A glycine in a helix marked the binding site on the target, a DUF3658 domain-containing protein from Clostridium. Lacking a side chain, it left room for the backbone of a nanobody (VHH) to approach its own. All structures and binding outcomes described here were predictions, with no experimental measurement behind them.

Target sequence: MDFERYSSLMALWEKLKRENSNIRVYEDNQVKSAHIDYFDDMILCYTCKKFMHSVRIIGEVIGKAESYVSDTFIFWRVTELIRNGKISCRGNLGLMRELEIKKNNR

Starting nanobody sequence: QVQLQESGGGLVQAGGSLRLSCAASGRIFSFSTTGWYRQAPGKERELVATISSDGSTNYADSVRGRFTIARDNAKNTVYLQMNSLNPEDTAVYYCNAELYLELFDIPIQYWGQGTQVTVSS

Modelled complex:
């Protein structure tokens, strides 16, 4: 996926956040409305208290989710959890694939 | 964690059939290319069959026409029906799911522990 498409998706999701708008998820063979942070608890559940590569966490969330969710959306939520102080990150900013994250103690 | 668990292996006479199953701990087969690989003693692991998320299948030449891969998304399970088995099919069979992360341009692979298939002459 190129950066321009990711940036456009991120802008859309930031708009939904500002508007406090719901997203649509597929669960129990039904399409349901959910808050934009629907996957955050799952991300936190799979994020350890020691640093791990973020792509592994993202893969676990996608592989275990009941509905399709893109790696772009999950990564955006990871960045929100970092901004909100729930997750710490480290790594080379030029090598996004090597980004490591850990769950904070609080 | 995503976990894959194979079953259905065992001992069978040449010409016989077996059906292998691979159960996932989530819906990963709906979003990935999944398949079966095998490794005979002293050999490298080789592809047997794959099924993509859109249902397209691919088979190694050595098994084409004898083996069939199928997926049941409701049960989070992939199957390998193996017919007309011969002793050269003896191997440990591994289930694999490859989840492609588009943003990162990287494949994430999940492997089962393997199930032994032994074909006697």
């Amino acid at each position: 996926m190129d950066f321009e498409r990711y940036s456009s998706l991120m802008a859309l999701w930031e708009k939904l956040k500002r508007e406090n708008s719901n997203i649509r998820v597929y669960e129990d063979n039904q399409v349901k409305s959910a808050h934009i942070d629907y996957f955050d608890d799952m991300i936190l559940c799979y994020t350890c208290k020691k640093f791990m590569h973020s792509v592994r966490i993202i893969g676990e969330v996608i592989g275990k989710a009941e509905s399709y969710v893109s790696d772009t959306f999950i990564f955006w939520r990871v960045t929100e959890l970092i901004r909100n102080g729930k997750i710490s990150c480290r790594g080379n900013l030029g090598l996004m694939r090597e980004l490591e994250i850990k769950k904070n103690n609080r | 964690q995503v976990q894959l668990q194979e079953s259905g292996g065992g001992l069978v006479q040449a010409g016989g059939s077996l059906r292998l199953s691979c159960a996932a701990s989530g819906r990963i087969f709906s979003f990935s290319t999944t398949g079966w690989y095998r490794q005979a003693p002293g050999k490298e692991r080789e592809l047997v069959a794959t099924i993509s998320s859109d249902g397209s299948t691919n088979y190694a030449d050595s098994v084409r026409g004898r083996f069939t891969i199928a997926r049941d998304n409701a049960k989070n399970t992939v199957y390998l029906q193996m017919n007309s088995l011969n002793p050269e099919d003896t191997a440990v069979y591994y289930c694999n799911a490859e989840l492609y992360l588009e943003l990162f341009d990287i494949p994430i692979q999940y492997w089962g522990q393997g199930t032994q298939v032994t074909v006697s002459s």

Residues were numbered sequentially along each chain, not by an antibody scheme. The glycine, target G63, formed backbone hydrogen bonds with R27 and I28 of the binder's CDR1, while binder F31 lay against the adjoining target loop. CDR3 placed L99, L101, L103, F104 and I108 on a largely hydrophobic helical surface that included target V55, I58, I62, F75 and M96. This design was the initial baseline, and each mutant was built on and compared with the baseline then in force.

For binding to the target, G26P in CDR1 with L101F and F104L in CDR3 was predicted to be harmful. Binder G26 had grazed target G63 and K64, and L101 had rested on target V55, I58 and D71. Binder F104 had covered target V55, I58, F75, M96 and R97. The mutant could not be placed reliably, so the loss could not be traced to any one mutation.

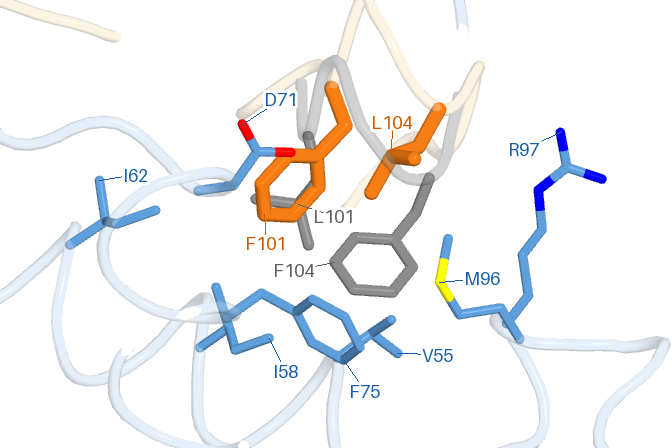
F104L and L101F overlaid on the baseline pose, with old side chains in gray, new ones in orange and target residues, including V55, I58 and F75, in blue. These views use one predicted model apiece and draw its polar contacts as dashes; the discussion ignores those that don't recur across predictions.

With L103I in place in CDR3, predicted binding fell. The leucine had nestled among target Y6, T72, F75 and M96, its backbone hydrogen-bonded to target D71, and the mutant had no dependable pose. Isoleucine is as large and about as hydrophobic but branches closer to the backbone, which suggested that this pocket was sensitive to shape.

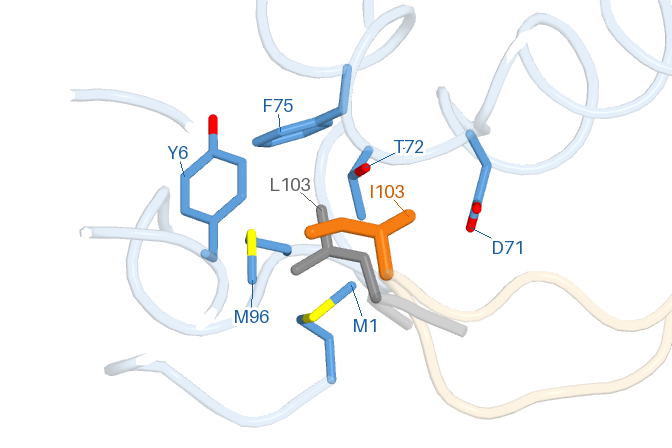
L103I beside target Y6, D71, T72, F75 and M96.

The binder bearing R27N in CDR1 and L99S in CDR3 was predicted to underperform the baseline by a wide margin. R27 had contacted target E66 as well as G63, and L99 had lain against target G59 and I62. The mutant's position was uncertain. A shorter reach toward E66, less hydrophobic cover on the helix, or both could have been responsible.

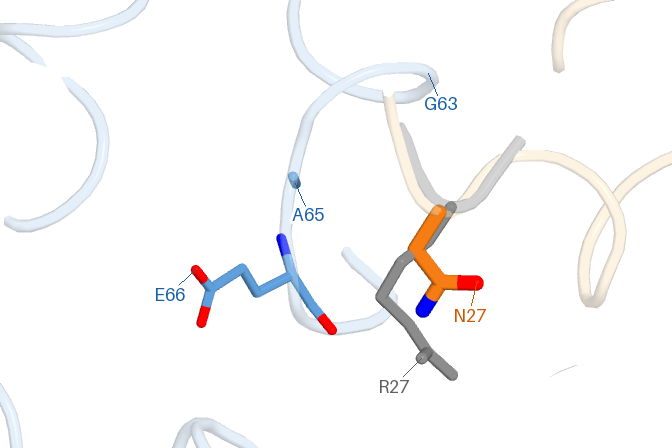
R27N overlaid on the baseline pose near target G63, A65 and E66.

Relative to the baseline, D105R in CDR3 made the modelled interaction neither appreciably stronger nor weaker. The aspartate's salt bridge with target R97 gave way to a hydrogen bond from the arginine to the backbone of target M1. Either the salt bridge contributed little or the new bond compensated for it. The mutation was not retained.

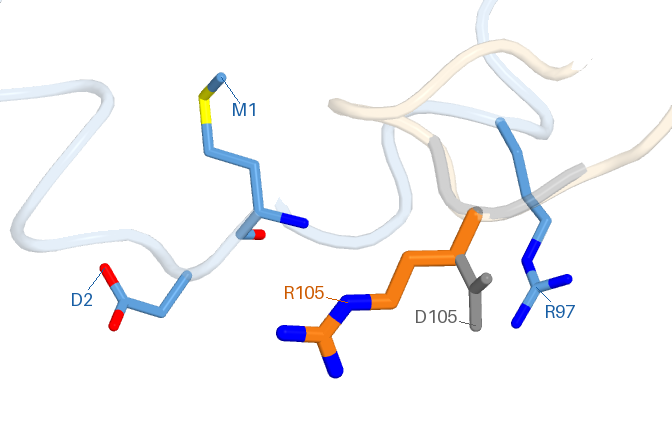
D105R with target M1, D2 and R97.

F31Y in CDR1 together with L101W in CDR3 was very harmful to computed binding. F31 had leaned on target S67 and Y68, and L101 on target V55, I58 and D71, but no trustworthy pose emerged for the mutant. Tryptophan may have fitted the leucine's space poorly, although the added hydroxyl at position 31 could also have contributed.

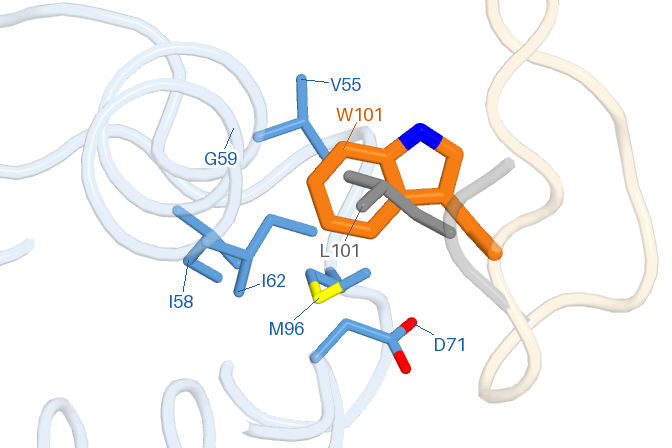
L101W among target V55, I58, I62 and D71.

With the CDR3 mutations L101S and Y110D in place, predicted binding fell sharply. Serine removed most of the side chain that had met target V55 and I58, and aspartate replaced a tyrosine that had hydrogen-bonded to the backbone of target G59. The new contacts could not be established, but both losses were plausible causes.

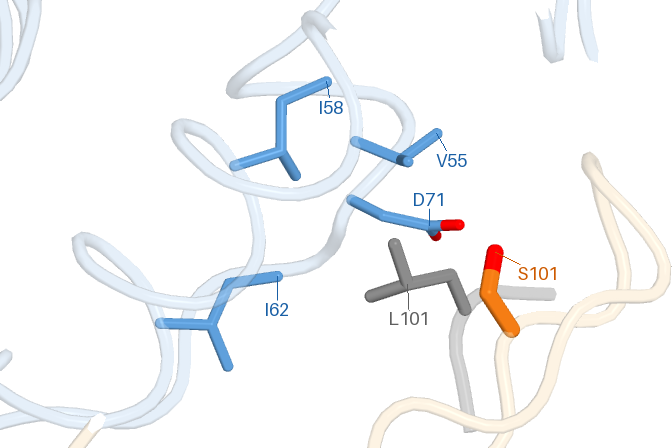
L101S overlaid on the baseline pose with target V55, I58, I62 and D71.

The binder bearing I28N in CDR1 with L101N and F104Y in CDR3 greatly underperformed the baseline in the predictions. I28 had sat against target G63, while L101 and F104 had shared target V55 and I58. Each mutation added a polar group, and burying such groups without hydrogen-bond partners is costly. That explanation remained an inference, since the mutant found no convincing pose.

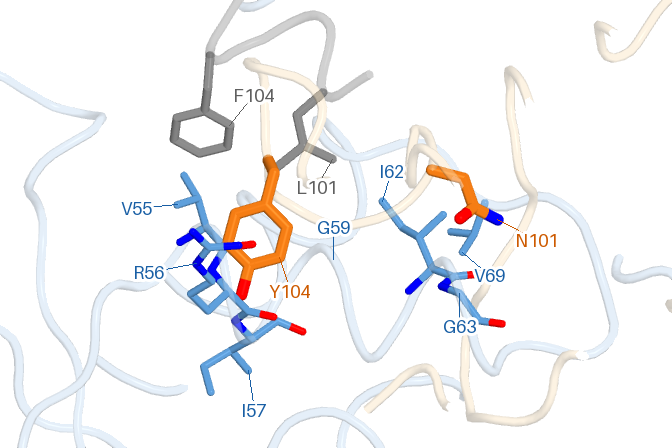
F104Y and L101N overlaid on the baseline pose near target V55, G59 and I62.

Relative to the baseline, G26F in CDR1 with L103W and D105G in CDR3 made the predicted interaction weaker. G26 had only skimmed the target, L103 had occupied the pocket beside target Y6 and F75, and D105 had paired with target R97. The mutant's pose was unresolved. A poor fit for tryptophan would agree with the L103I result, but its effect was not isolated.

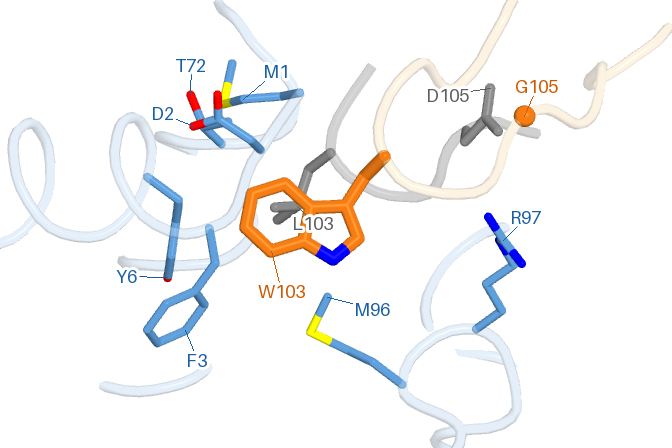
L103W and D105G overlaid on the baseline pose near target Y6, T72, M96 and R97.

For binding to the target, G26S in CDR1 with L101F in CDR3 was predicted to be very harmful. The mutations altered the light contact with target G63 and K64 and the packing against target V55, I58 and D71, and left no reliable pose. L101F had now appeared in two unfavorable mutants, suggesting that a ring suited this spot poorly. Both, however, had also lost G26, whose flexibility might have mattered to CDR1.

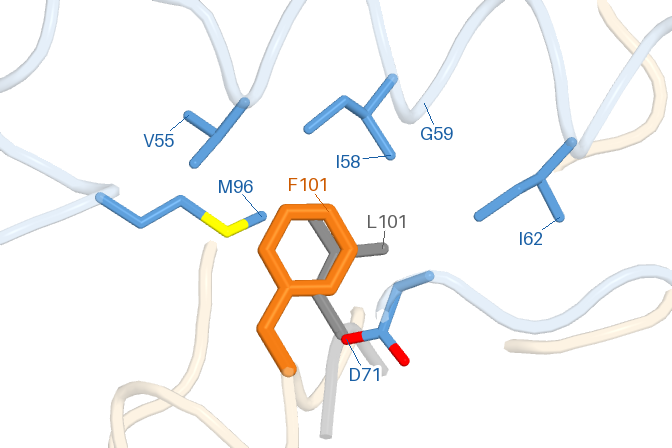
L101F among target V55, I58, I62 and D71.

With F31L in place in CDR1, modelled binding fell. The phenylalanine had rested on target S67 and Y68, and the mutant could not be positioned with confidence. Hydrophobicity alone was apparently insufficient here, perhaps because leucine lacked the reach or the flat face to engage Y68.

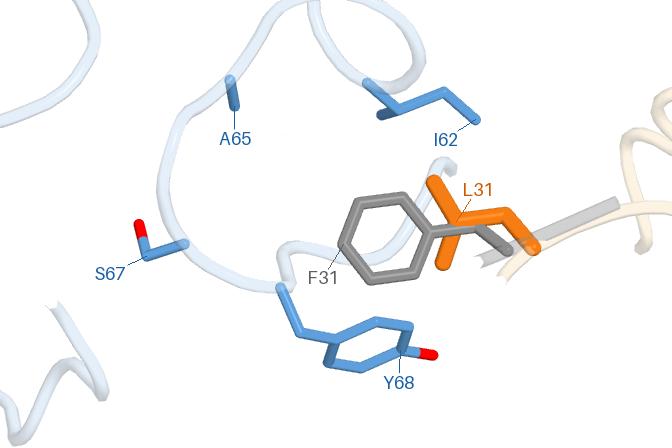
F31L beside target I62, A65, S67 and Y68.

The binder bearing S53R in CDR2 was predicted to outperform the baseline. The serine had made no persistent contact, whereas the arginine just reached target Y68. So light a touch did not clearly explain the gain, though longer-range attraction to acidic target residues was possible. This mutant became the baseline.

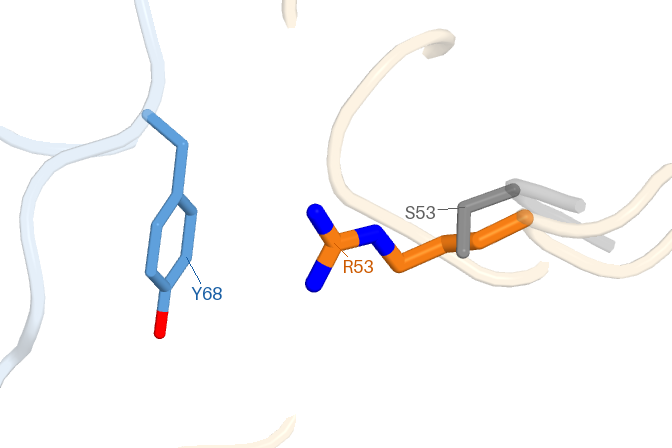
S53R with target Y68.

Relative to the new baseline, the CDR1 mutations F29V and F31R made the predicted interaction stronger. Position 29 had no lasting target contact before or after. In the baseline, F31 had lain against target I62, S67 and Y68. Arginine kept the packing with I62 and Y68 and added hydrogen bonds to the backbone of target I62, A65 and E66, while binder R27 lost its bond to the E66 backbone. Carbonyls exposed near a helix end are good partners for a guanidinium group, which made F31R the likelier contributor, although it was not tested alone. Both mutations were carried forward.

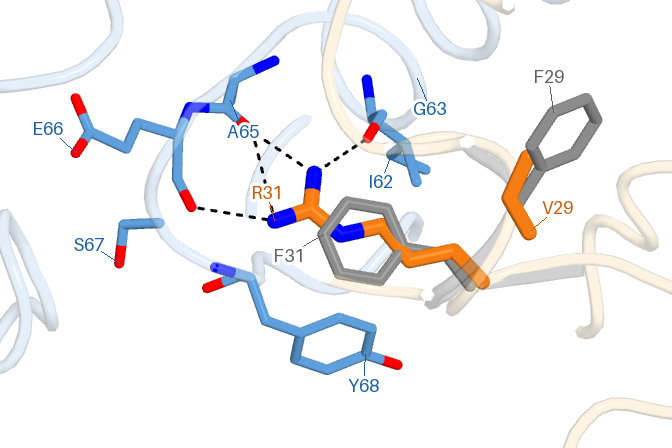
F31R and F29V with target I62, A65, E66 and Y68.

The CDR3 combination I106V, I108L and Q109N was beneficial to computed binding. At position 106, valine kept the contact with target R97 but gave up target V55. Leucine at 108 stayed on V55, and neither residue at 109 engaged the target consistently. Binder R31 also ceased to pack against target I62. These contacts did not account for the improvement. All three mutations entered the baseline.

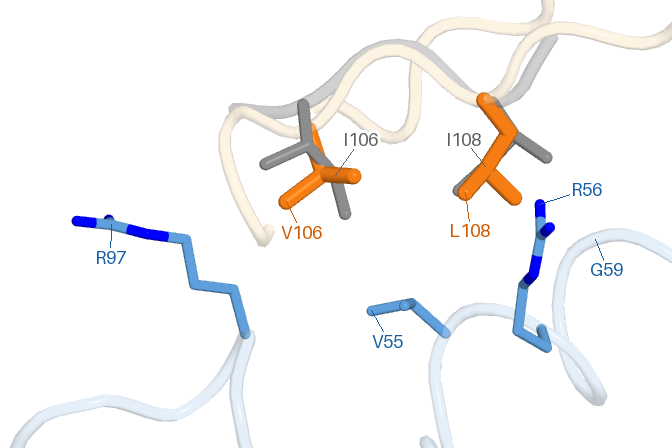
I108L and I106V with target V55, R56, G59 and R97.

With R27L and R31S in place in CDR1, predicted binding fell steeply. In the baseline, R27 had formed a salt bridge with target E66, and R31 had bonded to the backbone of target I62, A65 and E66 while resting on Y68. The mutant had no credible pose. Leucine carries no charge and serine is too short to span those backbone groups, so either mutation could have contributed.

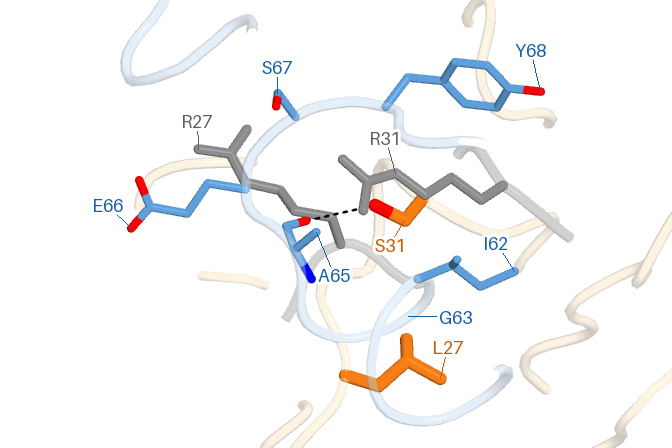
R31S and R27L beside target I62, G63, A65, E66 and Y68.

The binder bearing R31N in CDR1 and L101I in CDR3 was predicted to underperform the baseline severely. Asparagine kept the hydrogen bond to the target I62 backbone but lost A65, E66 and Y68. Binder R27 lost its salt bridge with target E66 and gained contact with target S67. Isoleucine met the same target residues as leucine had, namely V55, I58 and D71. The visible damage thus lay in CDR1, though a subtler misfit at 101 was not excluded.

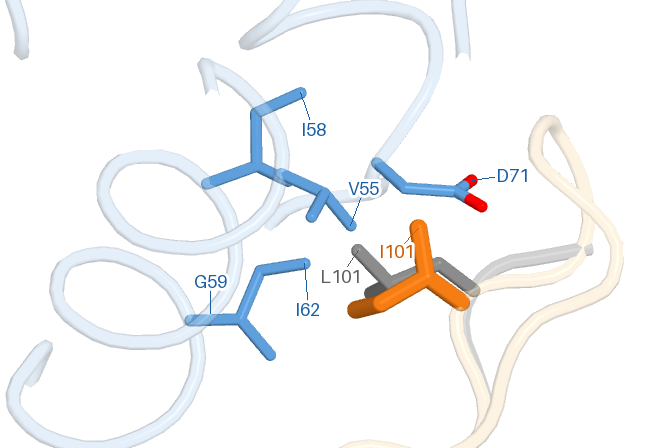
L101I among target V55, I58, I62 and D71.

Relative to the baseline, L101R and L108V in CDR3 made the modelled interaction much weaker. Both leucines had contacted target V55, with L101 also meeting target I58 and D71, and the mutant's placement was uncertain. Arginine could in principle have paired with D71, but its charge would have sat on a mostly nonpolar patch. The shorter valine may also have covered V55 less well.

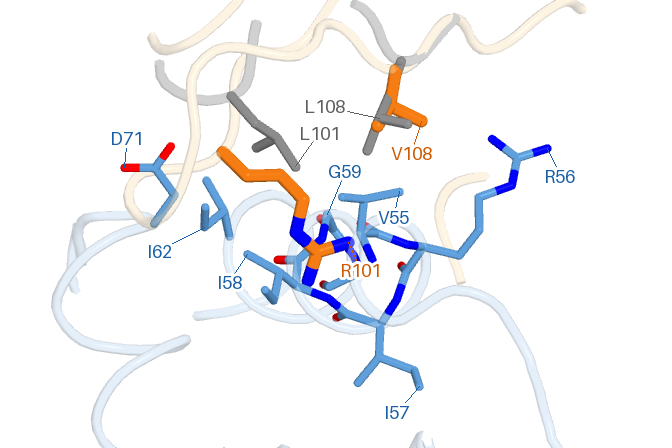
L101R and L108V overlaid on the baseline pose near target V55, I58, I62 and D71.

The best design overall carried F29V, F31R, S53R, I106V, I108L and Q109N. It was predicted to bind far better than the starting nanobody, and its interface was modelled with confidence.

Final nanobody sequence: QVQLQESGGGLVQAGGSLRLSCAASGRIVSRSTTGWYRQAPGKERELVATISRDGSTNYADSVRGRFTIARDNAKNTVYLQMNSLNPEDTAVYYCNAELYLELFDVPLNYWGQGTQVTVSS

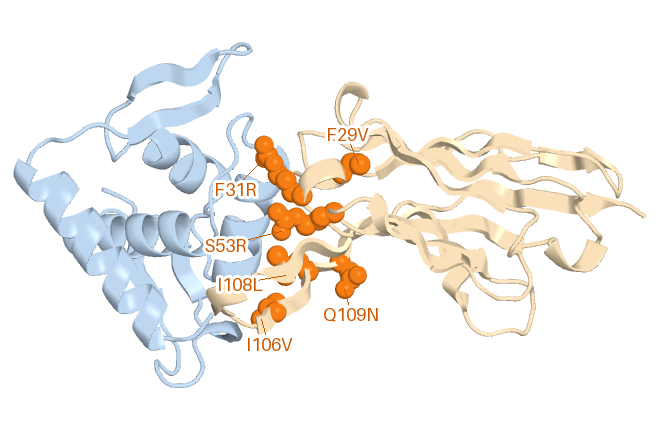
The final complex, with the target in pale blue, the binder in pale orange and side chains that differ from the start as orange spheres.

Taken together, the predictions favored a hydrophobic CDR3 on the target's helices and long, basic CDR1 side chains at the adjoining loop. In CDR3, binder L99 covered target G59 and I62, binder L101, F104 and L108 gathered around target V55, and binder V106 met target R97. Binder L103 filled the pocket formed by target Y6, T72, F75 and M96, where a single mutation showed leucine to be preferred over isoleucine. Every mutant that replaced L101 fared worse, although each also carried other mutations. Backbone hydrogen bonds tied binder E102 and L103 to target D71, binder R27 and I28 to target G63, and framework V2 to target E60.

In CDR1, the favored arrangement had arginine at 27 paired with target E66 and arginine at 31 bonded to the backbone of target I62, A65 and E66. Arginine was also preferred to serine at binder position 53, near target Y68, whereas position 105 tolerated a charge reversal. The predictions argued against shortening the CDR1 arginines, and against adding polarity or altering side-chain shape at binder positions 99, 101, 103 and 104.